# Tuning a nanobody against a Bradyrhizobium glutaredoxin family protein

Target, a glutaredoxin family protein from Bradyrhizobium: MYASTSSMFRTRPHVGDIVVYGSRWCGITMMVRRHLDRAGVPYHFVDWEAYPEARSQLEWLAGGRIASPTVTIGGQVLVQPSLRELDWALTRAGYR

Starting binder, a nanobody (VHH) of 112 residues: EVQLVESGGGLVQAGGSLRLSCVASGITLSPLLNAWYRQPPGNERDWVATIVLSITFYADSVKGRFTVSRDNAKNTLYLQMNSLEPEDTATYYCWDSGNRIWGQGTLVTVSS

A model of the two together, with the target as the first chain:
């Protein structure tokens, strides 16, 4: 187990730690982004229609096909997470 | 043994430039996300720049002046800082999201 400073991570979200990849016009991607916005969770958005190399690179790193949206939190890759799965991952990473 | 080590900080005149380096040892920098943060004296740590694969993001206060880059062969993250202002004075830290590790920091002081 980590040398736990979990309270420190949970109280200080970091903008550069969460990335949402996908199509800007995908309804599910819009829903995930809205969910993060409402929760006050900062993230970067990568529109892979504007950056098609990003999709290919992420597929290579993830070892398989991905779909819009894919969310990365630290080293964890979540392909098309439900809002429940997303919330669980955010909690484990200290974002609530 | 596992660490990120920043270097390249120092005292510089306003309008000057510095190039910061962050070398990872004992681990490989994650290709997914690396970032620079800074902590001005007496303040909280603020986000500066992020590199995601080959895509870069910048805080509004540094856009057009700072450039983040990564050299995977050297396992090193860089921050090129141009047109420095006294408000850029801070300890600069690198962050590797995949390994969830911070560097020790390097102090940048910009004098007028």
């Amino acid at each position: 187990m980590y040398a736990s400073t979990s309270s420190m991570f949970r109280t200080r979200p970091h903008v550069g730690d969460i990335v949402v990849y996908g199509s800007r016009w995908c309804g599910i991607t819009m829903m995930v982004r809205r969910h993060l916005d409402r929760a006050g969770v900062p993230y970067h958005f990568v529109d892979w229609e504007a950056y098609p190399e990003a999709r290919s690179q992420l597929e290579w790193l993830a070892g398989g096909r991905i779909a819009s949206p894919t969310v990365t939190i630290g080293g964890q890759v979540l392909v098309q997470p439900s809002l429940r799965e997303l919330d669980w991952a955010l909690t484990r990473a200290g974002y609530r | 043994e596992v660490q990120l080590v920043e270097s390249g900080g120092g005292l510089v005149q306003a309008g000057g430039s510095l190039r910061l380096s962050c070398v990872a040892s004992g681990i490989t920098l994650s290709p997914l996300l690396n970032a620079w943060y800074r902590q001005p004296p007496g303040n909280e740590r603020d986000w500066v720049a992020t590199i995601v694969l080959s895509i870069t993001f910048y805080a509004d206060s540094v856009k057009g002046r700072f450039t983040v880059s990564r050299d995977n062969a050297k396992n090193t993250l860089y921050l090129q800082m141009n047109s420095l202002e006294p408000e850029d004075t801070a300890t600069y830290y690198c962050w590797d999201s995949g390994n969830r590790i911070w560097g020790q920091g390097t102090l940048v002081t910009v004098s007028s």

The site on the target includes a loop carrying Gly16 and Asp17, strands bearing Val19, Tyr21, His44 and Val46, a helical stretch from Glu53 to Leu61, and a loop at Gly74 and Gly75. The nanobody meets it with its CDR loops and part of its framework. Numbering is sequential along each chain and follows no antibody scheme.

All structures here are computed, and every verdict on binding comes from a prediction about the interface, never from a measurement. Each variant is built on the running best and compared with it.

## 1. I55V

In the binder's CDR2, Ile55 rests against the target's Val46 and Tyr51. What happens when it is shortened to valine?

Prediction: Binding is stronger, and I55V enters the running best. Val55 keeps only the Tyr51 contact, and the binder's Arg100 loses a hydrogen bond to the target's Ala93 backbone, so the contacts do not explain the gain.

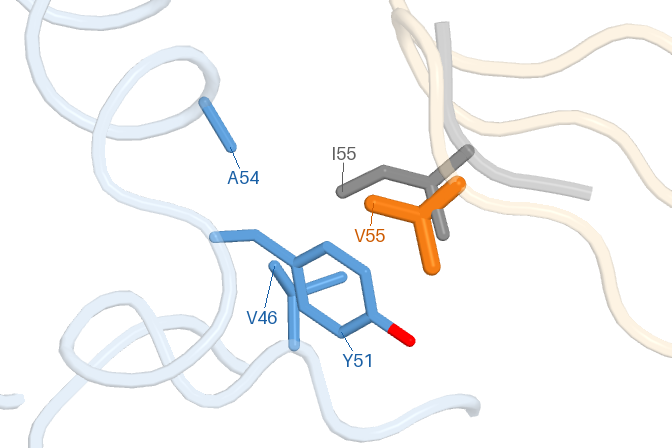
I55V near the target's Val46, Tyr51 and Ala54, with the old side chain gray, the new one orange and target residues blue. These views use one predicted model apiece and draw its polar contacts as dashes; the text counts only contacts that most of the models share.

## 2. S97N

The binder's Ser97, in CDR3, lies against the target's Asp17. How does asparagine compare?

Prediction: Affinity is expected to fall. Asn97 hydrogen-bonds to the Asp17 backbone and touches the target's Gly74, while the binder's Trp95 also bonds to Asp17. However, the binder's Arg100 loses its salt bridge to Asp17, which probably outweighs these additions.

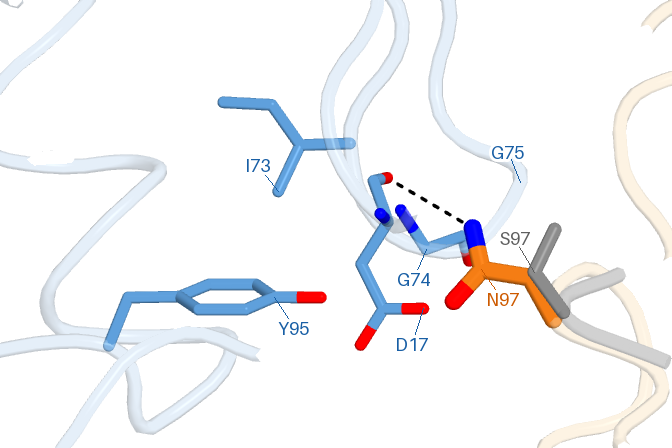
S97N with the target's Asp17, Gly74 and Gly75.

## 3. L33K

Leu33 in the binder's CDR1 also contacts the target's Asp17. What does a positively charged lysine do here?

Prediction: The result is a large predicted loss. Lys33 hydrogen-bonds to the backbone of the target's Gly16 and Asp17 but forms no salt bridge, and the binder shifts. A charge seems a poor substitute for leucine's nonpolar fit.

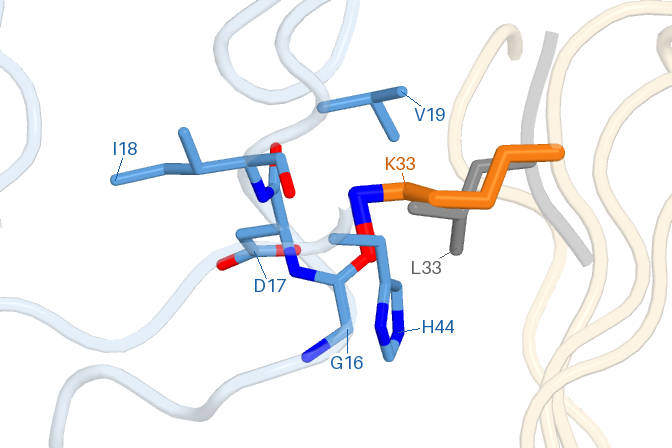
L33K beside the target's Gly16, Asp17 and Val19.

## 4. F57T

The binder's Phe57, in CDR2, covers the target's His44 and Val46. What follows from a small, polar threonine?

Prediction: Modelled binding is much weaker. Thr57 hydrogen-bonds to His44 but cannot reach Val46, and the binder's Trp47 loses its own His44 contact. One hydrogen bond apparently cannot replace a broad ring.

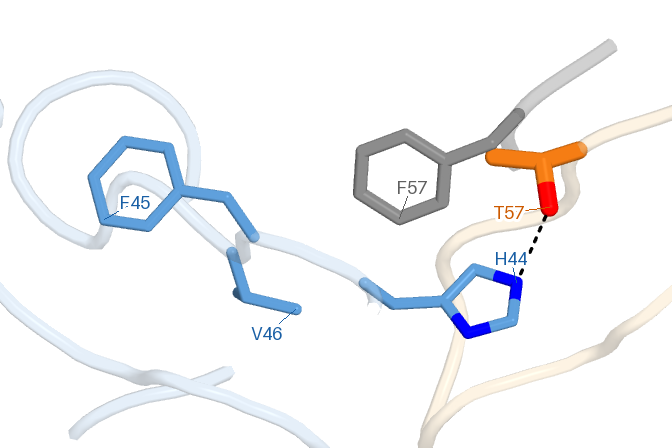
F57T facing the target's His44, Phe45 and Val46.

## 5. L33R, T50Q and G98L

The binder's Leu33 touches the target's Asp17, its Thr50 (CDR2) hydrogen-bonds to His44, and its Gly98 (CDR3) grazes Gly74 and Gly75. What if all three grow?

Prediction: This variant is expected to reduce affinity sharply. Arg33 and Gln50 both bond to the target's Gly16 backbone, Gln50 still bonds to His44, and Leu98 meets the target's Gln57 and Trp60. The added bulk may be why the binder sits differently, but no single change can be blamed.

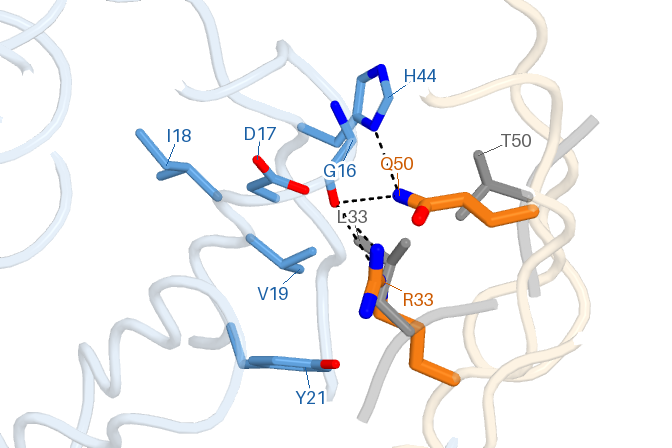
L33R and T50Q with the target's Gly16, Asp17 and His44.

## 6. S54A

Ser54 in the binder's CDR2 only brushes the target's Gln57. Does removing its hydroxyl matter?

Prediction: Predicted binding is weaker. The alanine makes no lasting contact, and the binder's Leu32 leaves the target's Gly75. The effect may be indirect, as the local contacts explain little.

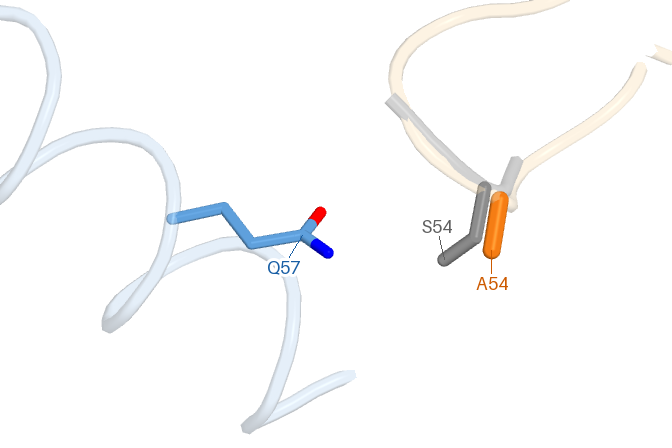
S54A near the target's Gln57.

## 7. S97R

The binder's Ser97 sits against the target's acidic Asp17. How does arginine fare in its place?

Prediction: A steep drop in affinity is computed. Arg97 forms a salt bridge with Asp17 and touches the target's Gly74, but the binder's Arg100 loses its own bridge. As with asparagine, a longer side chain seems to displace an existing partner.

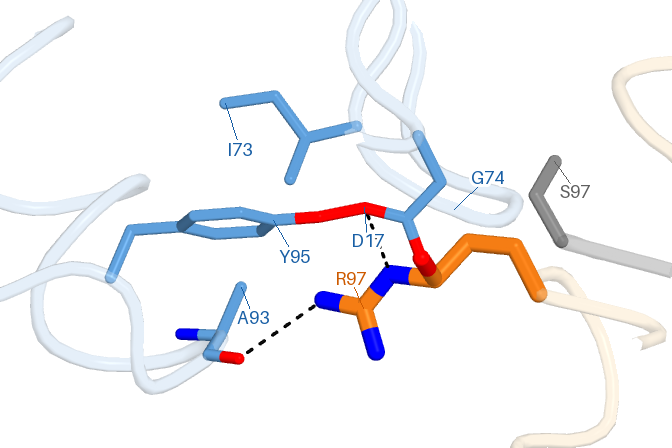
S97R with the target's Asp17, Gly74 and Ala93.

## 8. G98Y

The binder's Gly98 makes only glancing contact with the target's Gly74 and Gly75. What does a tyrosine ring bring?

Prediction: It brings a large predicted loss. Tyr98 finds no stable partner, and the binder's Leu32 loses the target's Gly75. CDR3 may need glycine's small size or flexibility here.

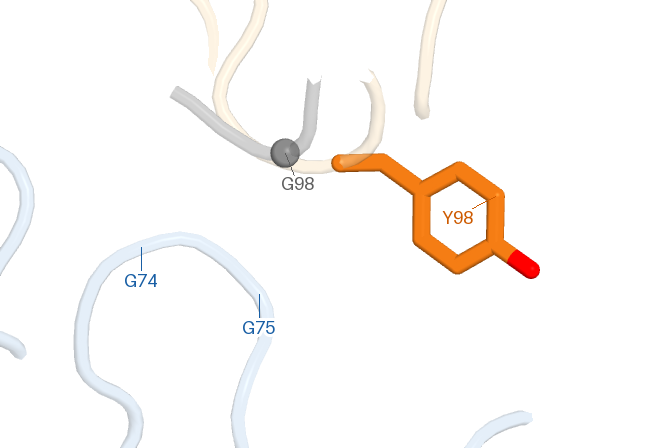
G98Y near the target's Gly74 and Gly75.

## 9. V55Y

The binder's Val55 leans on the target's Tyr51. How does a second tyrosine do at this spot?

Prediction: Binding is predicted to be far weaker. Tyr55 still touches Tyr51 but gains no other partner. The contacts do not account for so large a loss, though the ordering of valine, isoleucine and tyrosine suggests a preference for compactness.

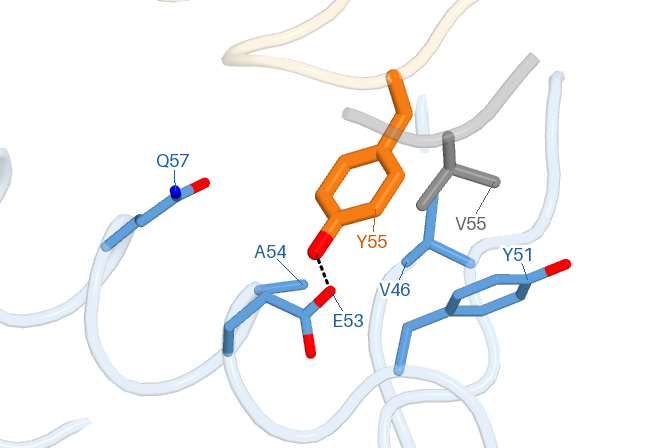
V55Y with the target's Val46, Tyr51 and Ala54.

## 10. F57L

The binder's Phe57 spans the target's His44 and Val46. What if it stays hydrophobic but becomes leucine?

Prediction: Expected affinity falls heavily. Leu57 touches His44 but, like threonine, misses Val46. A new hydrogen bond from the binder's Ser54 backbone to the target's Gln57 does not compensate. The ring's reach seems to matter beyond hydrophobicity alone.

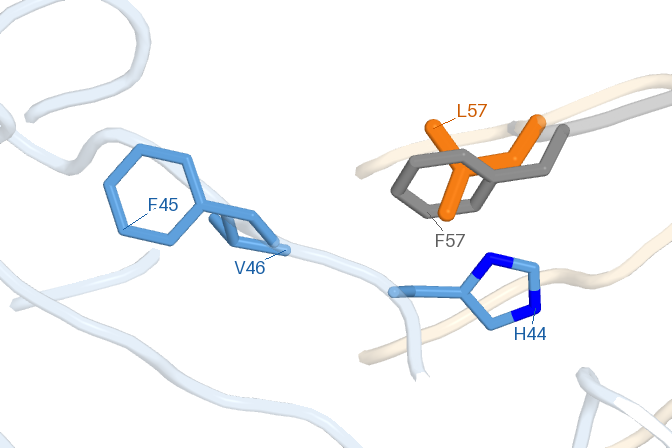
F57L facing the target's His44, Phe45 and Val46.

## 11. L32N

Leu32 in the binder's CDR1 nestles against the target's Leu61 and Gly75. How does asparagine, similar in size but polar, compare?

Prediction: The change is expected to reduce affinity. Asn32 holds no steady contact, and the binder's Val52 loses the target's Tyr21. Despite new hydrogen bonds elsewhere, an amide seems ill suited to this nonpolar patch.

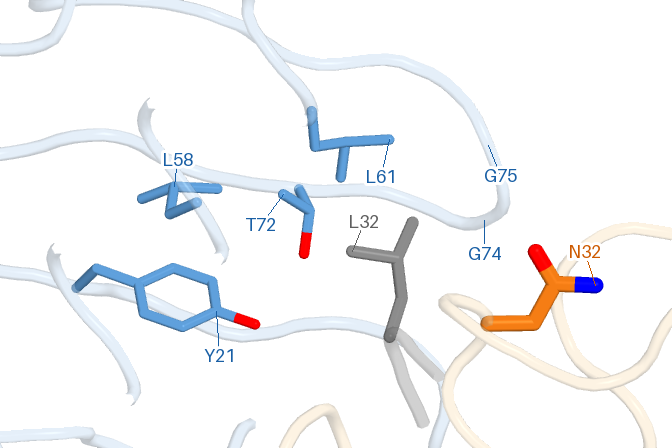
L32N with the target's Tyr21, Leu61 and Gly75.

## 12. L53F

The binder's Leu53, in CDR2, touches the target's Tyr21, Ala54 and Gln57. What is the effect of phenylalanine?

Prediction: This is a predicted gain, and L53F joins I55V in the running best. Phe53 keeps those partners and extends to the target's Leu58 and Leu61, probably filling a hydrophobic hollow more completely. The binder's Trp95 also gains a hydrogen bond to the target's Asp17.

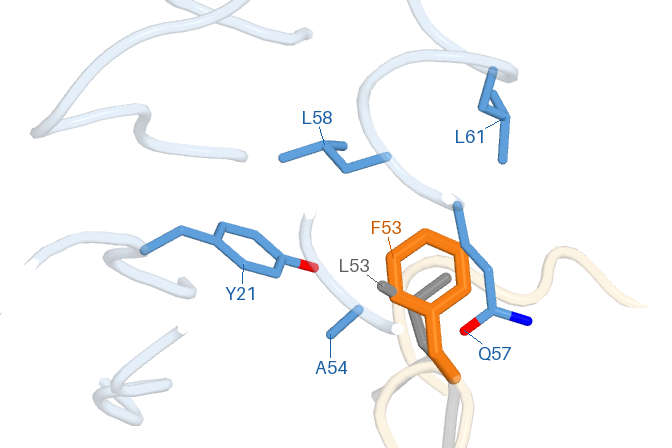
L53F among the target's Tyr21, Ala54, Gln57, Leu58 and Leu61.

## 13. G98Y

With Phe53 in place, the binder's Gly98 still skims the target's Gly74 and Gly75. How does tyrosine fare in this setting?

Prediction: Computed binding weakens, though less severely than before. Tyr98 now rests on Gly75, but that contact apparently does not repay the loss of glycine.

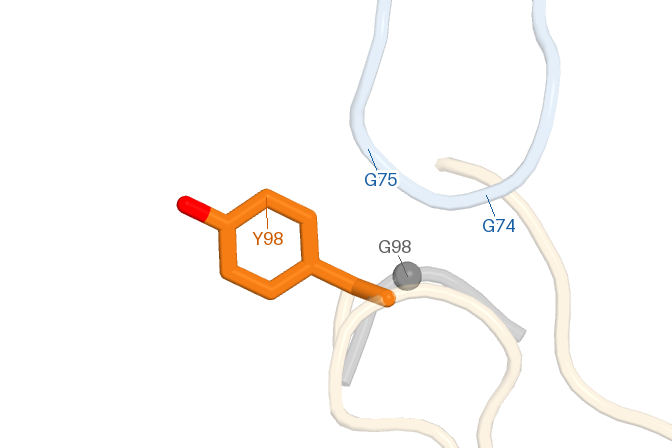
G98Y beside the target's Gly74 and Gly75.

## 14. S54N

The binder's Ser54 now lightly touches the target's Glu53 and Gln57. What does asparagine do?

Prediction: Predicted binding is about the same, so the running best keeps serine. Asn54 merely grazes the target's Tyr51, Glu53 and Ala54. Set beside the alanine result, this suggests that a small, neutral polar group suits the position.

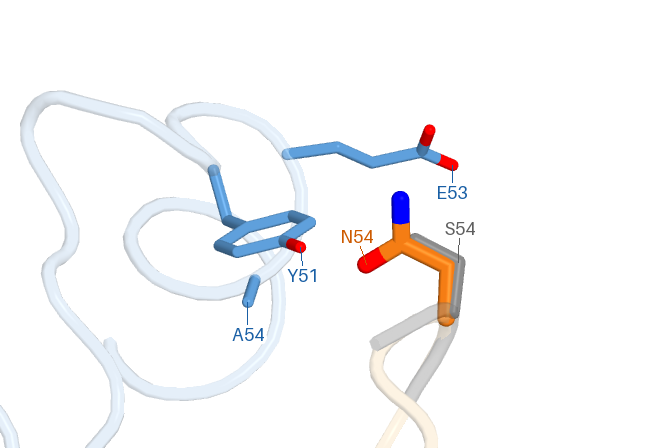
S54N near the target's Tyr51, Glu53 and Ala54.

## 15. S54F, V55P and G98R

The binder's Ser54 is just within reach of the target's Glu53 and Gln57, its Val55 contacts Tyr51, and its Gly98 skirts Gly74 and Gly75. What do these changes do together?

Prediction: Modelled affinity drops greatly. Phe54 meets the target's Tyr51 and Glu53, Pro55 meets Val46 and Tyr51, and Arg98 hardly reaches Gly74. The binder shifts, its Val52 leaving the target's Val19 and Tyr21 and its Phe53 leaving Tyr21. That lost packing is a likely cause, though it cannot be traced to one change.

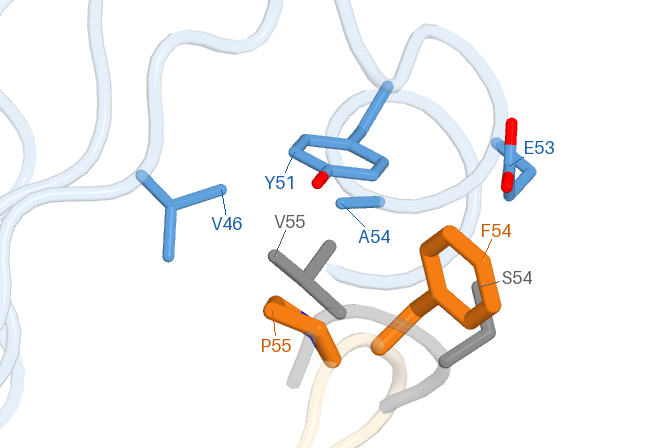
V55P and S54F with the target's Val46, Tyr51 and Glu53.

## 16. L33I, T50I and S54D

The binder's Leu33 lies on the target's Gly16 and Asp17, its Thr50 bonds to His44, and its Ser54 sits near Glu53 and Gln57. How does this combination fare?

Prediction: Much weaker binding is expected. Ile33 adds the target's Val19, Ile50 touches Gly16 and His44 without the hydrogen bond, and Asp54 brings negative charge close to Glu53. The binder moves, and its Ser97 and Arg100 lose their bonds to the target's Asp17. Any of the changes could contribute.

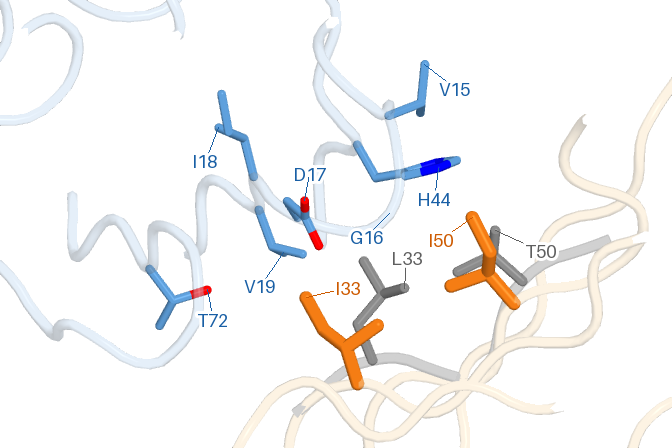
L33I and T50I with the target's Gly16, Asp17, Val19 and His44.

## 17. S97N

In the running best, the binder's Ser97 now hydrogen-bonds to the target's Asp17. How does asparagine compare here?

Prediction: It gives a predicted loss. Asn97 bonds to the Asp17 backbone, and the binder's Arg100 again loses its salt bridge, supporting the idea that larger side chains crowd this pairing.

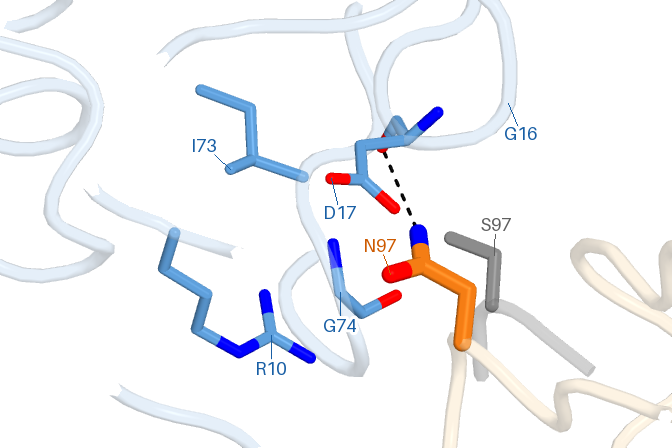
S97N with the target's Gly16, Asp17 and Gly74.

## 18. L33I

The binder's Leu33 contacts the target's Gly16 and Asp17. What does its isomer isoleucine do alone?

Prediction: Computed binding is far weaker. Ile33 keeps both partners and adds the target's Val19, while the binder's Leu32 loses Gly75. Branching nearer the backbone may disturb CDR1. With lysine also disfavored, leucine's particular shape appears important.

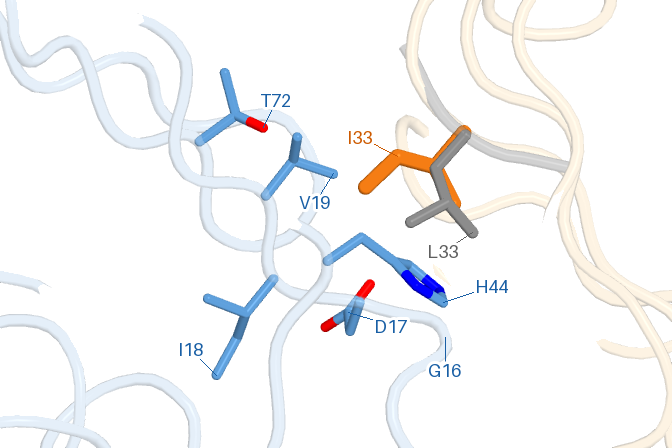
L33I beside the target's Gly16, Asp17 and Val19.

## 19. V52T, S54N and S97G

The binder's Val52 (CDR2) rests on the target's Val19 and Tyr21, its Ser54 brushes Glu53 and Gln57, and its Ser97 bonds to Asp17. What is the joint effect?

Prediction: The variant is expected to enhance affinity and becomes the running best. Thr52 keeps the target's Val19 and hydrogen-bonds to Tyr21, while Asn54 and Gly97 touch the target only lightly. The binder's Gly98 gains a backbone-to-backbone hydrogen bond with the target's Gly75, and its Arg100 bonds to the Ala93 backbone while retaining the salt bridge. S54N alone is neutral, which points toward the other changes, but neither is tested separately.

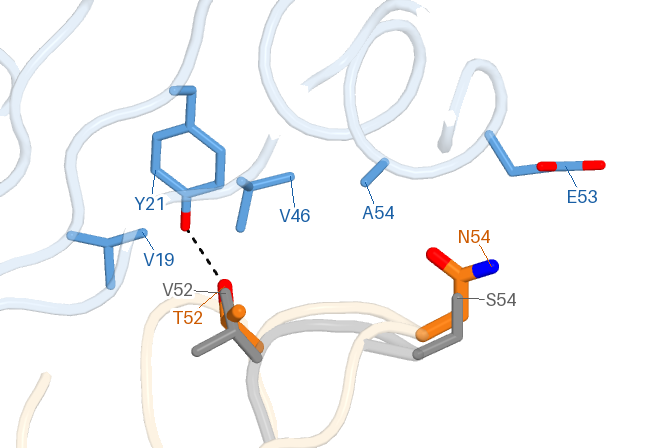
V52T and S54N with the target's Val19, Tyr21, Glu53 and Ala54.

## The resulting design

The best design overall carries V52T, L53F, S54N, I55V and S97G. Its interface is modelled with confidence, and its predicted binding is far stronger than that of the starting nanobody.

Final sequence: EVQLVESGGGLVQAGGSLRLSCVASGITLSPLLNAWYRQPPGNERDWVATITFNVTFYADSVKGRFTVSRDNAKNTLYLQMNSLEPEDTATYYCWDGGNRIWGQGTLVTVSS

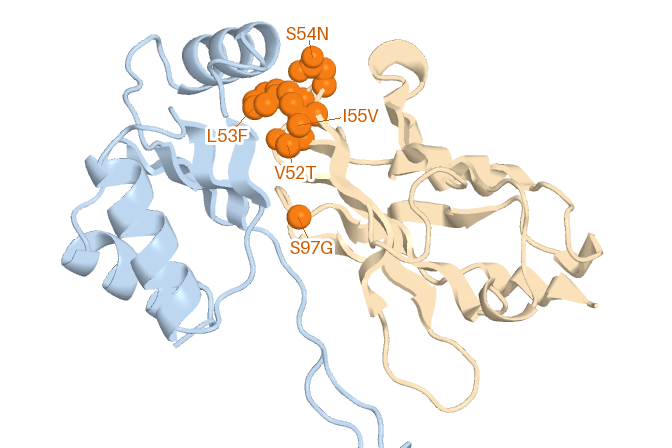
The final complex, with the target pale blue, the binder pale orange and the side chains that differ from the start as orange spheres.

## What this target wants from a binder

The predictions favor well-fitted hydrophobic side chains at the binder's main anchors: Phe53 against the target's Tyr21, Leu58 and Leu61, Phe57 across His44 and Val46, Leu32 on Leu61 and Gly75, and Leu33 against Asp17. Compact Val55 is preferred beside the target's Tyr51.

They also favor preserving the salt bridge from the binder's Arg100 to the target's Asp17, with serine or glycine at position 97 and glycine at 98. The best design has hydrogen bonds from Thr50 to the target's His44, from Thr52 to Tyr21, and from framework Tyr37 to the Gly16 backbone, though their separate worth is untested. Position 54 accepts serine or asparagine.

The predictions argue against bulk at binder positions 55, 97 and 98, losing the ring at 57, alanine at 54, and replacing either CDR1 leucine, even with isoleucine at 33. A new contact tends to be a poor trade when it costs an established one.